Biochemist: What surface does this nanobody cover on its target, the AbiEi antitoxin C-terminal domain-containing protein from Trueperella?

The target sequence is: MTLHIYQPQSLAEHHEARTLAGAGLMIDIGDIGYVGVDLCKTPESRAQLLAMRKPGKAFVRESALFIHTGWHTPQLQEQVDAVPASSIPGTDLTEVGGKFVTTLERTAIDLMANREDSVELLCLLVRAGTSVAAIEQRAYQLSTHGITRVREILTQLPRELGQPLSPSP

The starting nanobody is: QVQLVESGGGLVQAGDSLRLSCAASGRTDDILVMGWFRQAPGKERERVASIFTRIGLTDYADSVKGRFTISRDNAKRTLYLQMNTLKPEDTAVYYCAALTVSLQRYWGQGTQVTVSS

Folding the sequences together gives this model.
């Protein structure tokens, strides 16, 4: 299915689109325009969206997080995180909607190396289909920037991290 | 290490709005997720809404989507639940809850919400 991009044509339309994006009803994709949140419900649709800005690249860091989980930051509106696929080991890549994206594990590792709120983002990635154990296993195979700090954080986290808040008996 | 105190409950009419507050104190820097749960008489406690404390991602039970809004004031360490278009089915004791990065769970004492026809 082809994504429909809304491109405002007047100041009033720009204001309305920004208001809808602030309310969480649209996603602001910069100079490309806006897309309704209802059209970005799947990892495949989110990968297709980002490929409009960075075709032929592998998505990493915050862009991979958005593809896998749907969560986005202001940085997504300003910059799509994409690199040549050849710069990423094949074991760290997966295909989503025909686009290269770092795996859940590699995405978690890259975010943990660079962000203080990374434990919350790791929870989102676990809910999308990985585990602390899987992320840790991959972290011990890598020598990327910040990996020692990433490994230290991972050894301190409970294995069950990412489970939802449950009622007490 | 974490204390949670709810307020704002009361008796209201169907269709009314009510805002619950939860003040968090103690070692609140370790809190990962906060949420509201409710328990009606004779029923199991159920999740109403939750929010990640730093990234702000929210989640809602289907029965309250579009009517309830969870929010947090980071400066005041206060969690809110705005409840609009209240129904008699929303009658329950509402509990504030917090989950830490070490998976410790804390509960408030609860606040009663009663919605009359």
């Amino acid at each position: 299915m082809t994504l429909h991009i809304y491109q405002p044509q007047s100041l009033a339309e720009h204001h309305e689109a920004r208001t809808l994006a602030g309310a969480g009803l649209m996603i602001d994709i910069g100079d490309i325009g806006y897309v309704g949140v209802d059209l970005c419900k799947t990892p495949e649709s989110r990968a297709q969206l980002l490929a409009m800005r960075k075709p032929g690249k592998a998505f990493v860091r915050e862009s991979a997080l958005f593809i896998h989980t749907g969560w986005h930051t202001p940085q997504l509106q300003e910059q799509v995180d994409a690199v040549p696929a050849s710069s990423i080991p094949g074991t760290d890549l997966t295909e989503v909607g025909g686009k290269f994206v770092t795996t859940l594990e590699r995405t978690a590792i890259d975010l943990m190396a660079n962000r203080e709120d990374s434990v919350e983002l790791l929870c989102l990635l676990v809910r999308a289909g990985t585990s602390v154990a899987a992320i840790e296993q991959r972290a011990y195979q890598l020598s990327t920037h910040g990996i020692t700090r990433v490994r230290e954080i991972l050894t301190q986290l409970p294995r069950e991290l990412g489970q939802p808040l449950s009622p007490s008996p | 290490q974490v204390q949670l105190v709810e307020s704002g409950g009361g008796l209201v009419q169907a269709g009314d709005s009510l805002r619950l507050s939860c003040a968090a104190s103690g070692r609140t820097d370790d809190i990962l997720v906060m949420g509201w749960f409710r328990q009606a008489p004779g029923k199991e406690r159920e999740r109403v809404a939750s929010i990640f404390t730093r990234i702000g991602l929210t989640d809602y039970a289907d029965s309250v989507k579009g009517r309830f809004t969870i929010s947090r004031d980071n400066a005041k360490r206060t969690l809110y639940l705005q409840m609009n278009t209240l129904k008699p089915e929303d009658t329950a004791v509402y509990y504030c809850a917090a989950l830490t990065v070490s998976l410790q769970r804390y509960w408030g004492q609860g606040t009663q919400v009663t919605v009359s026809s």

Structural biologist: It covers a helix spanning target V119 to R127, nearby W71 and D117, and the proline-rich tail from P158 onward. Numbering is sequential along each chain, with no antibody scheme. All structures and outcomes here are model predictions, and experiments might show something different.

Biochemist: What happens with M to V at position 34 of the binder?

Structural biologist: M34, in CDR1, only grazes target L165. The variant ranks far lower than the parent sequence, meaning the best design so far, and has no reliable placement on the target. So marginal a contact doesn't explain that.

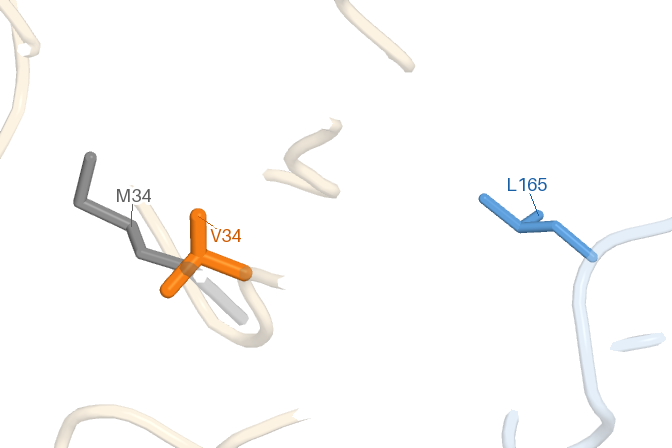
M to V at position 34 beside target L165, with the old side chain gray, the new one orange and target residues blue. In every panel, a dashed line is a polar contact in that particular model; only those that persist from model to model count as bonds in the text.

Biochemist: And L to I at position 57?

Structural biologist: L57, in CDR2, rests against target W71 and L124. This variant ranks much lower, and its binding orientation is uncertain. The two side chains are isomers, so shape presumably matters in this setting.

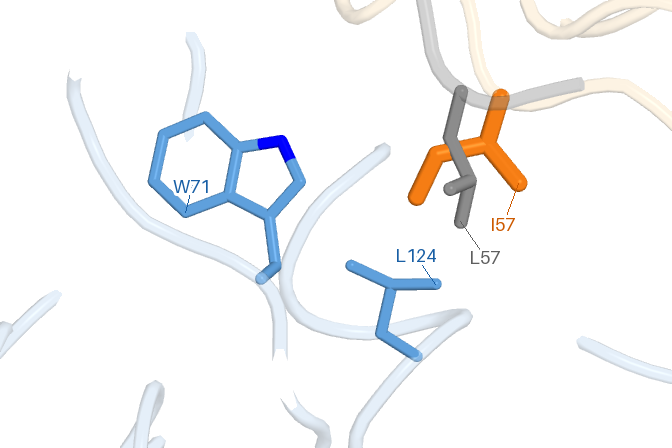
L to I at position 57, with target W71 and L124.

Biochemist: What about I to V at position 55?

Structural biologist: I55, also in CDR2, nestles among target W71, D117, E120, L121 and L124, and its backbone hydrogen-bonds to E120. Valine ranks far lower, with no dependable complex predicted. Losing a methylene may leave that largely hydrophobic site underfilled.

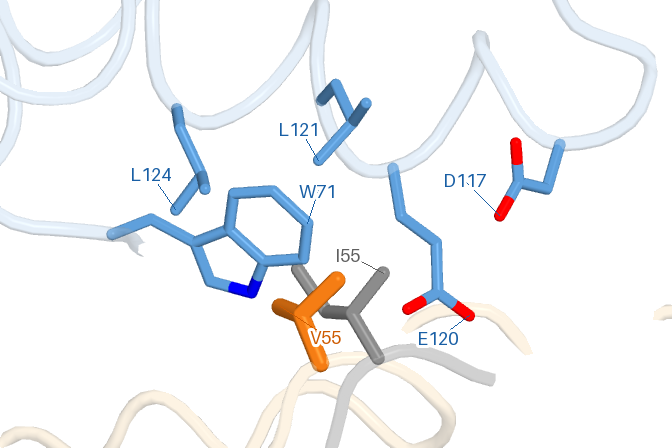
I to V at position 55 among target W71, D117, E120, L121 and L124.

Biochemist: How does G to L at position 35 fare?

Structural biologist: Binder G35, in CDR1, scarcely meets target L165. The ranking is far lower, and the docking is unresolved. Possibly there is no room for leucine where glycine sits.

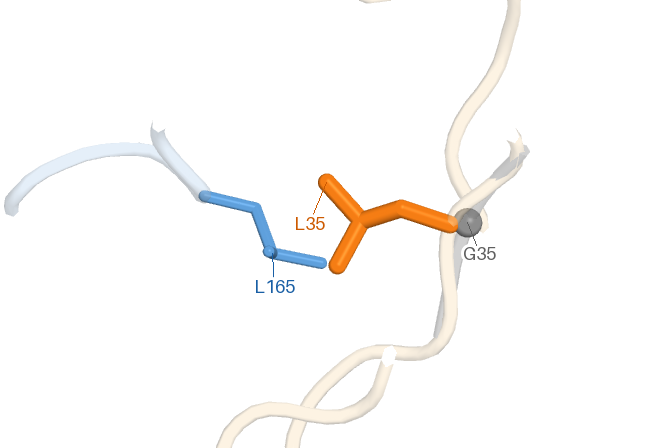
G to L at position 35, overlaid on the parent's pose near target L165.

Biochemist: What does I to Y at position 55 do?

Structural biologist: It replaces the isoleucine lying between target W71 and the helix. The variant ranks far lower and cannot be placed with confidence. A bulky ring with a polar tip probably fits that space poorly.

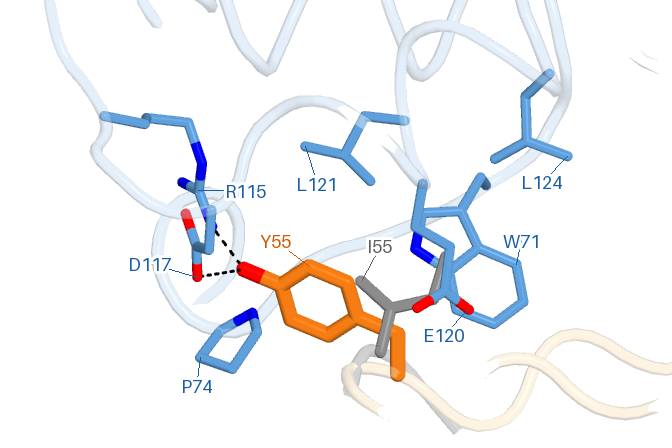
I to Y at position 55, with target residues including W71, E120, L121 and L124.

Biochemist: Suppose F to Q at position 52 comes with I to L at position 55?

Structural biologist: In CDR2, F52 lies across target E120, C123, L124 and R127, next to the site I55 fills. Together the substitutions rank far lower, leaving no trustworthy pose. Lost aromatic packing, a changed shape at 55, or both could be responsible.

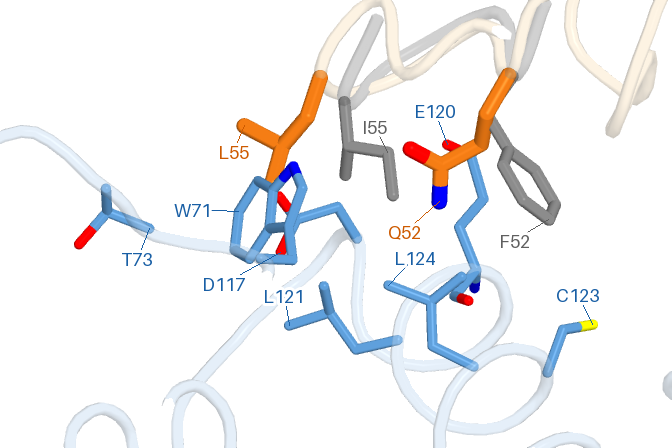
F to Q at position 52 and I to L at position 55, overlaid on the parent's pose near target W71, E120, C123 and L124.

Biochemist: And L to V at position 32?

Structural biologist: L32, in CDR1, leans on target V119, E120 and C123. With valine the design ranks far lower, and no clear binding arrangement emerges. The shorter side chain may not reach the helix.

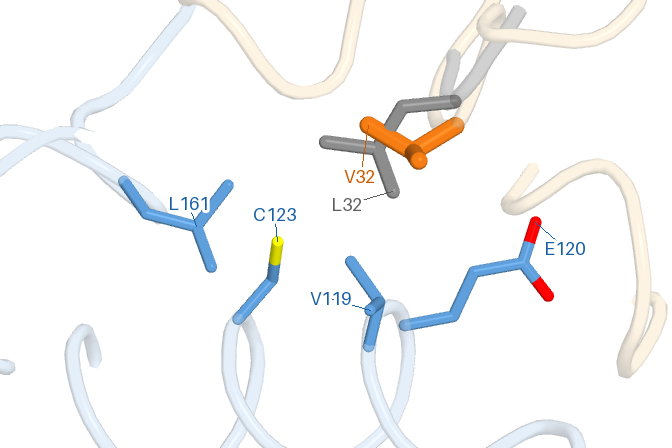
L to V at position 32, with target V119, E120, C123 and L161.

Biochemist: What comes of T to K at position 53 with A to I at position 97?

Structural biologist: T53, in CDR2, hydrogen-bonds to target E120, while A97, in CDR3, just brushes target L165. The pair ranks higher and becomes the parent sequence. K53 hardly touches E120, but I97 packs against L165. Binder R54 gains a salt bridge to target D117, and binder R105 a hydrogen bond to target S166 and contact with S168. Better burial of L165 may help, as may positive charge near the acidic residues, but neither substitution can be credited alone.

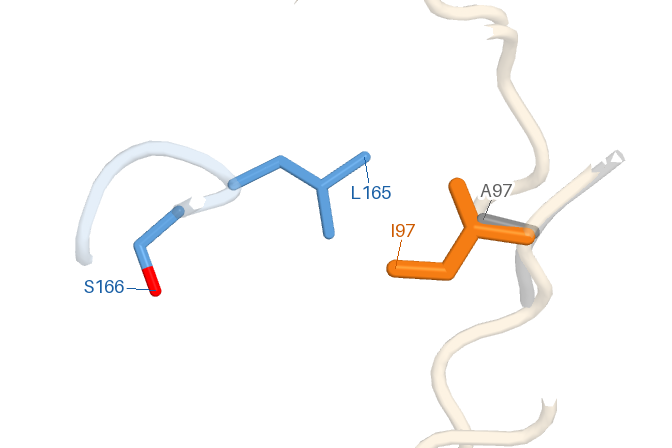
A to I at position 97, with target L165 and S166.

Biochemist: What about I to W at position 55 with R to H at position 105?

Structural biologist: I55 contacts target W71, E120, L121 and L124. R105, in CDR3, hydrogen-bonds to target S166 and S168 and lies against S168 and P169. This variant ranks far lower than the new parent, without a credible pose. Tryptophan may be too large, or histidine too short, and their effects can't be separated.

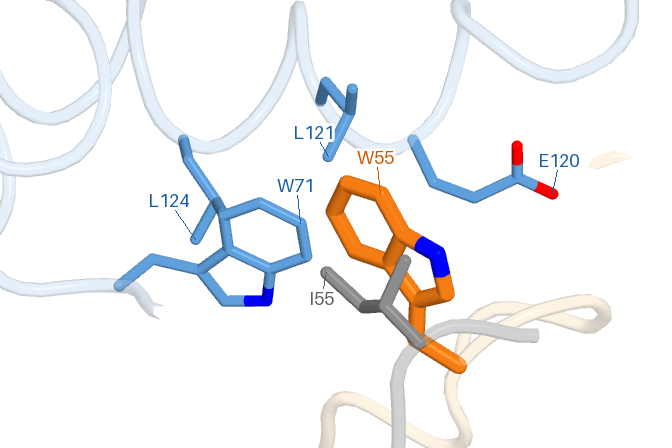
I to W at position 55, with target W71, E120, L121 and L124.

Biochemist: How about S to N at position 50?

Structural biologist: S50, in CDR2, makes only glancing contact with target L165. Asparagine ranks lower. It packs against L165, but binder I97 loses its own packing there, and R54 loses its salt bridge to target D117. The new contact seems to cost more than it supplies.

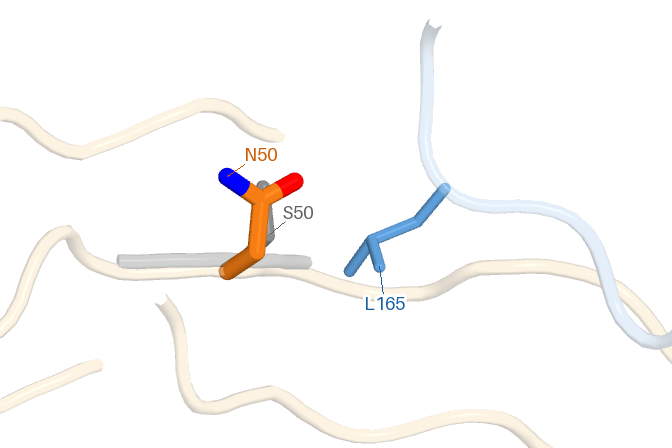
S to N at position 50 beside target L165.

Biochemist: And L to F at position 99?

Structural biologist: L99, in CDR3, sits against target L165. The substitution ranks lower. F99 keeps that contact, but binder R45, I97 and L103 lose their packing on target P167, L165 and L161, respectively. The ring may nudge the tail out of place.

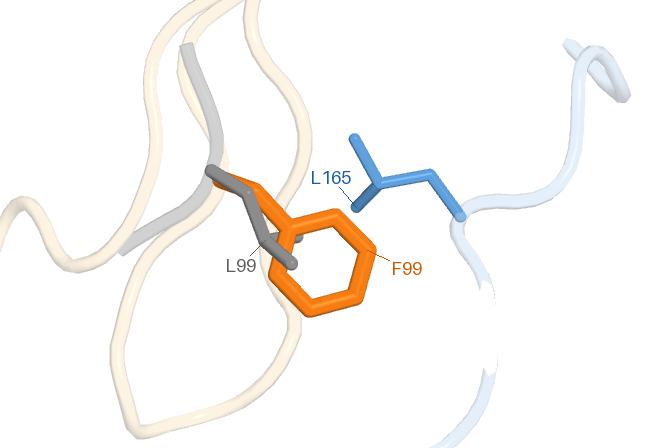
L to F at position 99 beside target L165.

Biochemist: Where does L to V at position 57 land?

Structural biologist: In this parent, L57 packs against target L124. Valine ranks higher and is carried forward. It touches the same residue, so the contacts don't explain the gain. Isoleucine's poor showing can't simply reflect beta branching, which valine shares. Size may matter, or the different parent sequence.

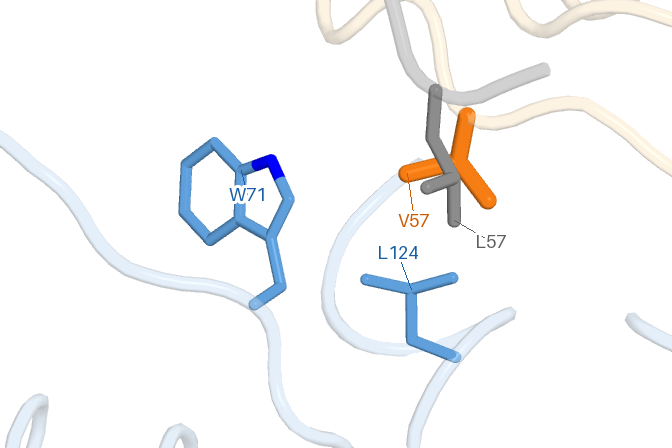
L to V at position 57, with target W71 and L124.

Biochemist: What does L to M at position 103 change?

Structural biologist: L103, in CDR3, meets target P158, E160 and L161. The ranking is essentially unchanged, so leucine stays. Methionine reaches the same residues, suggesting that this patch accepts either similarly sized hydrophobic chain.

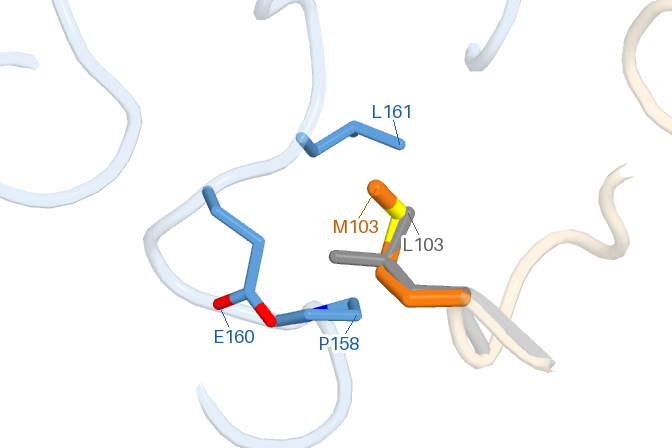
L to M at position 103, with target P158, E160 and L161.

Biochemist: And S to E at position 50?

Structural biologist: The serine barely reaches target R127 and L165. Glutamate ranks higher and joins the parent sequence. E50 forms a salt bridge with R127, hydrogen-bonds to the backbone of L165 and packs against that residue. Binder R47 also gains contact with L165, while R105 loses its bond to the target S168 backbone. Since neutral asparagine also packs on L165 yet ranks lower, glutamate's charge and reach are the likely advantage.

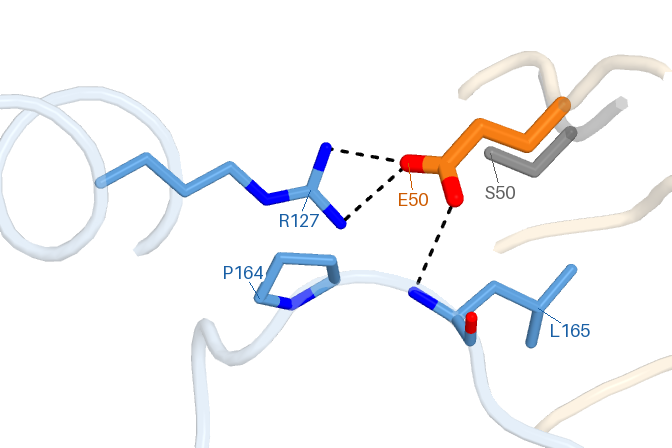
S to E at position 50, with target R127, P164 and L165.

Biochemist: What happens with L to W at position 32?

Structural biologist: L32 now contacts target E120 and C123. The variant ranks higher, and tryptophan is kept. W32 retains both contacts and adds target L161 and G162, so its broad ring plausibly helps by spanning helix and tail. Binder I55 gains a backbone hydrogen bond to target W71 but loses its packing on L124, and binder R47 leaves L165.

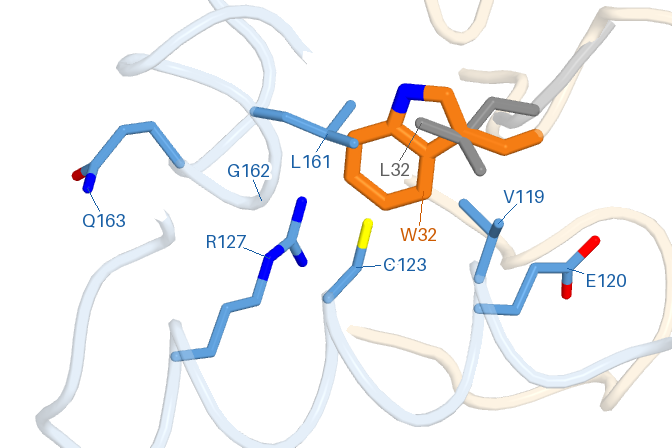
L to W at position 32, with target residues including E120, C123, L161 and G162.

Biochemist: How does L to Y at position 99 compare?

Structural biologist: L99 still rests on target L165. Tyrosine ranks far lower. It keeps that contact and hydrogen-bonds to the target S166 backbone, but binder W32, I97 and R105 lose packing on target E120, L165 and S168, respectively. As with phenylalanine, a ring here seems to disturb the surrounding fit.

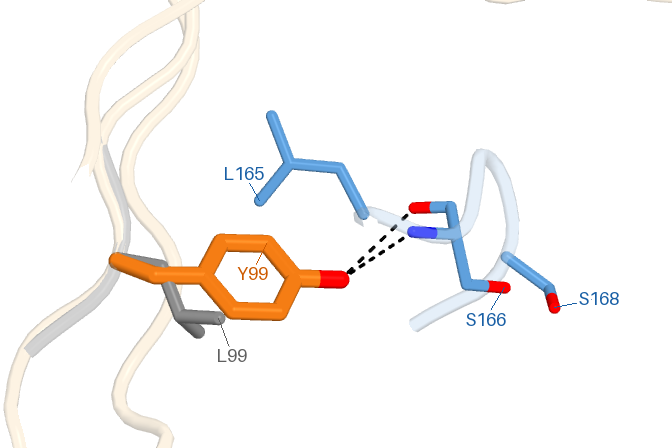
L to Y at position 99, with target L165, S166 and S168.

Biochemist: What about V to T at position 33 with M to F at position 34?

Structural biologist: In CDR1, V33 packs against target L165, which M34 only skims. The variant ranks about level with the parent sequence, and neither substitution is kept. Both new residues barely meet L165, while binder R47 gains contact with it and W32 loses contact with target E120. These shifts may offset one another.

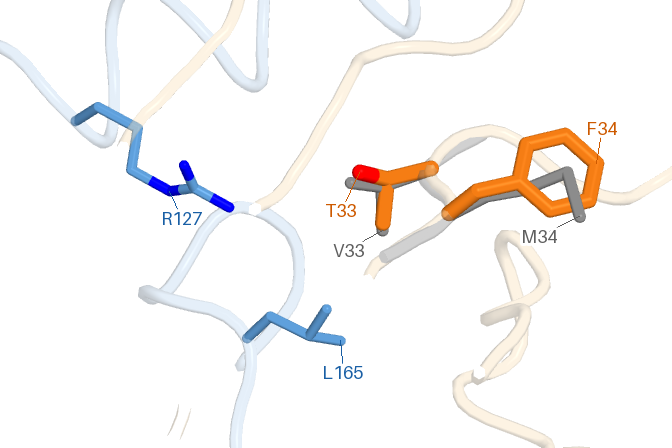
V to T at position 33 and M to F at position 34, with target R127 and L165.

Biochemist: Which design is best overall?

Structural biologist: The one combining L to W at position 32, S to E at 50, T to K at 53, L to V at 57 and A to I at 97. It ranks far higher than the start, and its interface is confidently predicted.

Its sequence is: QVQLVESGGGLVQAGDSLRLSCAASGRTDDIWVMGWFRQAPGKERERVAEIFKRIGVTDYADSVKGRFTISRDNAKRTLYLQMNTLKPEDTAVYYCIALTVSLQRYWGQGTQVTVSS

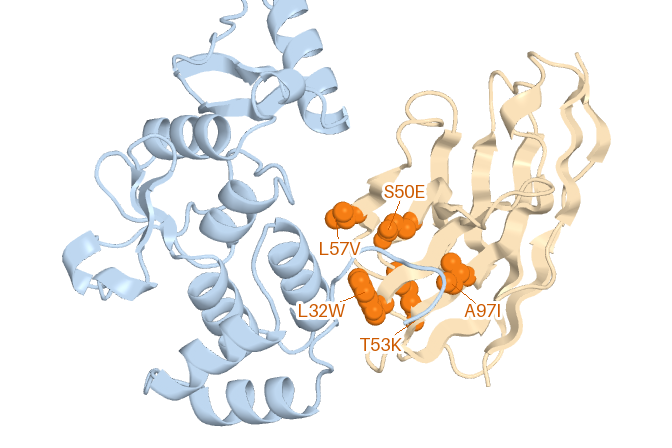
The whole final complex, with the target pale blue, the binder pale orange and side chains that differ from the start as orange spheres.

Biochemist: So what does this target want from a binder?

Structural biologist: Around the target helix and W71, the predictions favor an aromatic binder F52, isoleucine specifically at 55 and a compact valine at 57, with the CDR2 backbone hydrogen-bonding to target E120. They also favor residues that link helix and tail: a large ring at binder position 32, and an acidic side chain at 50 to pair with target R127.

Along the tail, they favor surrounding target L165 with hydrophobic binder residues V33, F37, I97 and L99, although I97 is only assessed together with K53. Binder W107 covers target P167, R105 offers hydrogen bonds to target S166, and either leucine or methionine serves at 103.

On the binder, they disfavor resizing I55, aromatic rings at 99, asparagine at 50 and, at least in the starting sequence, valine at 32 or 34, leucine at 35 and isoleucine at 57. An added contact is worth judging by what the rest of the modelled interface gives up for it.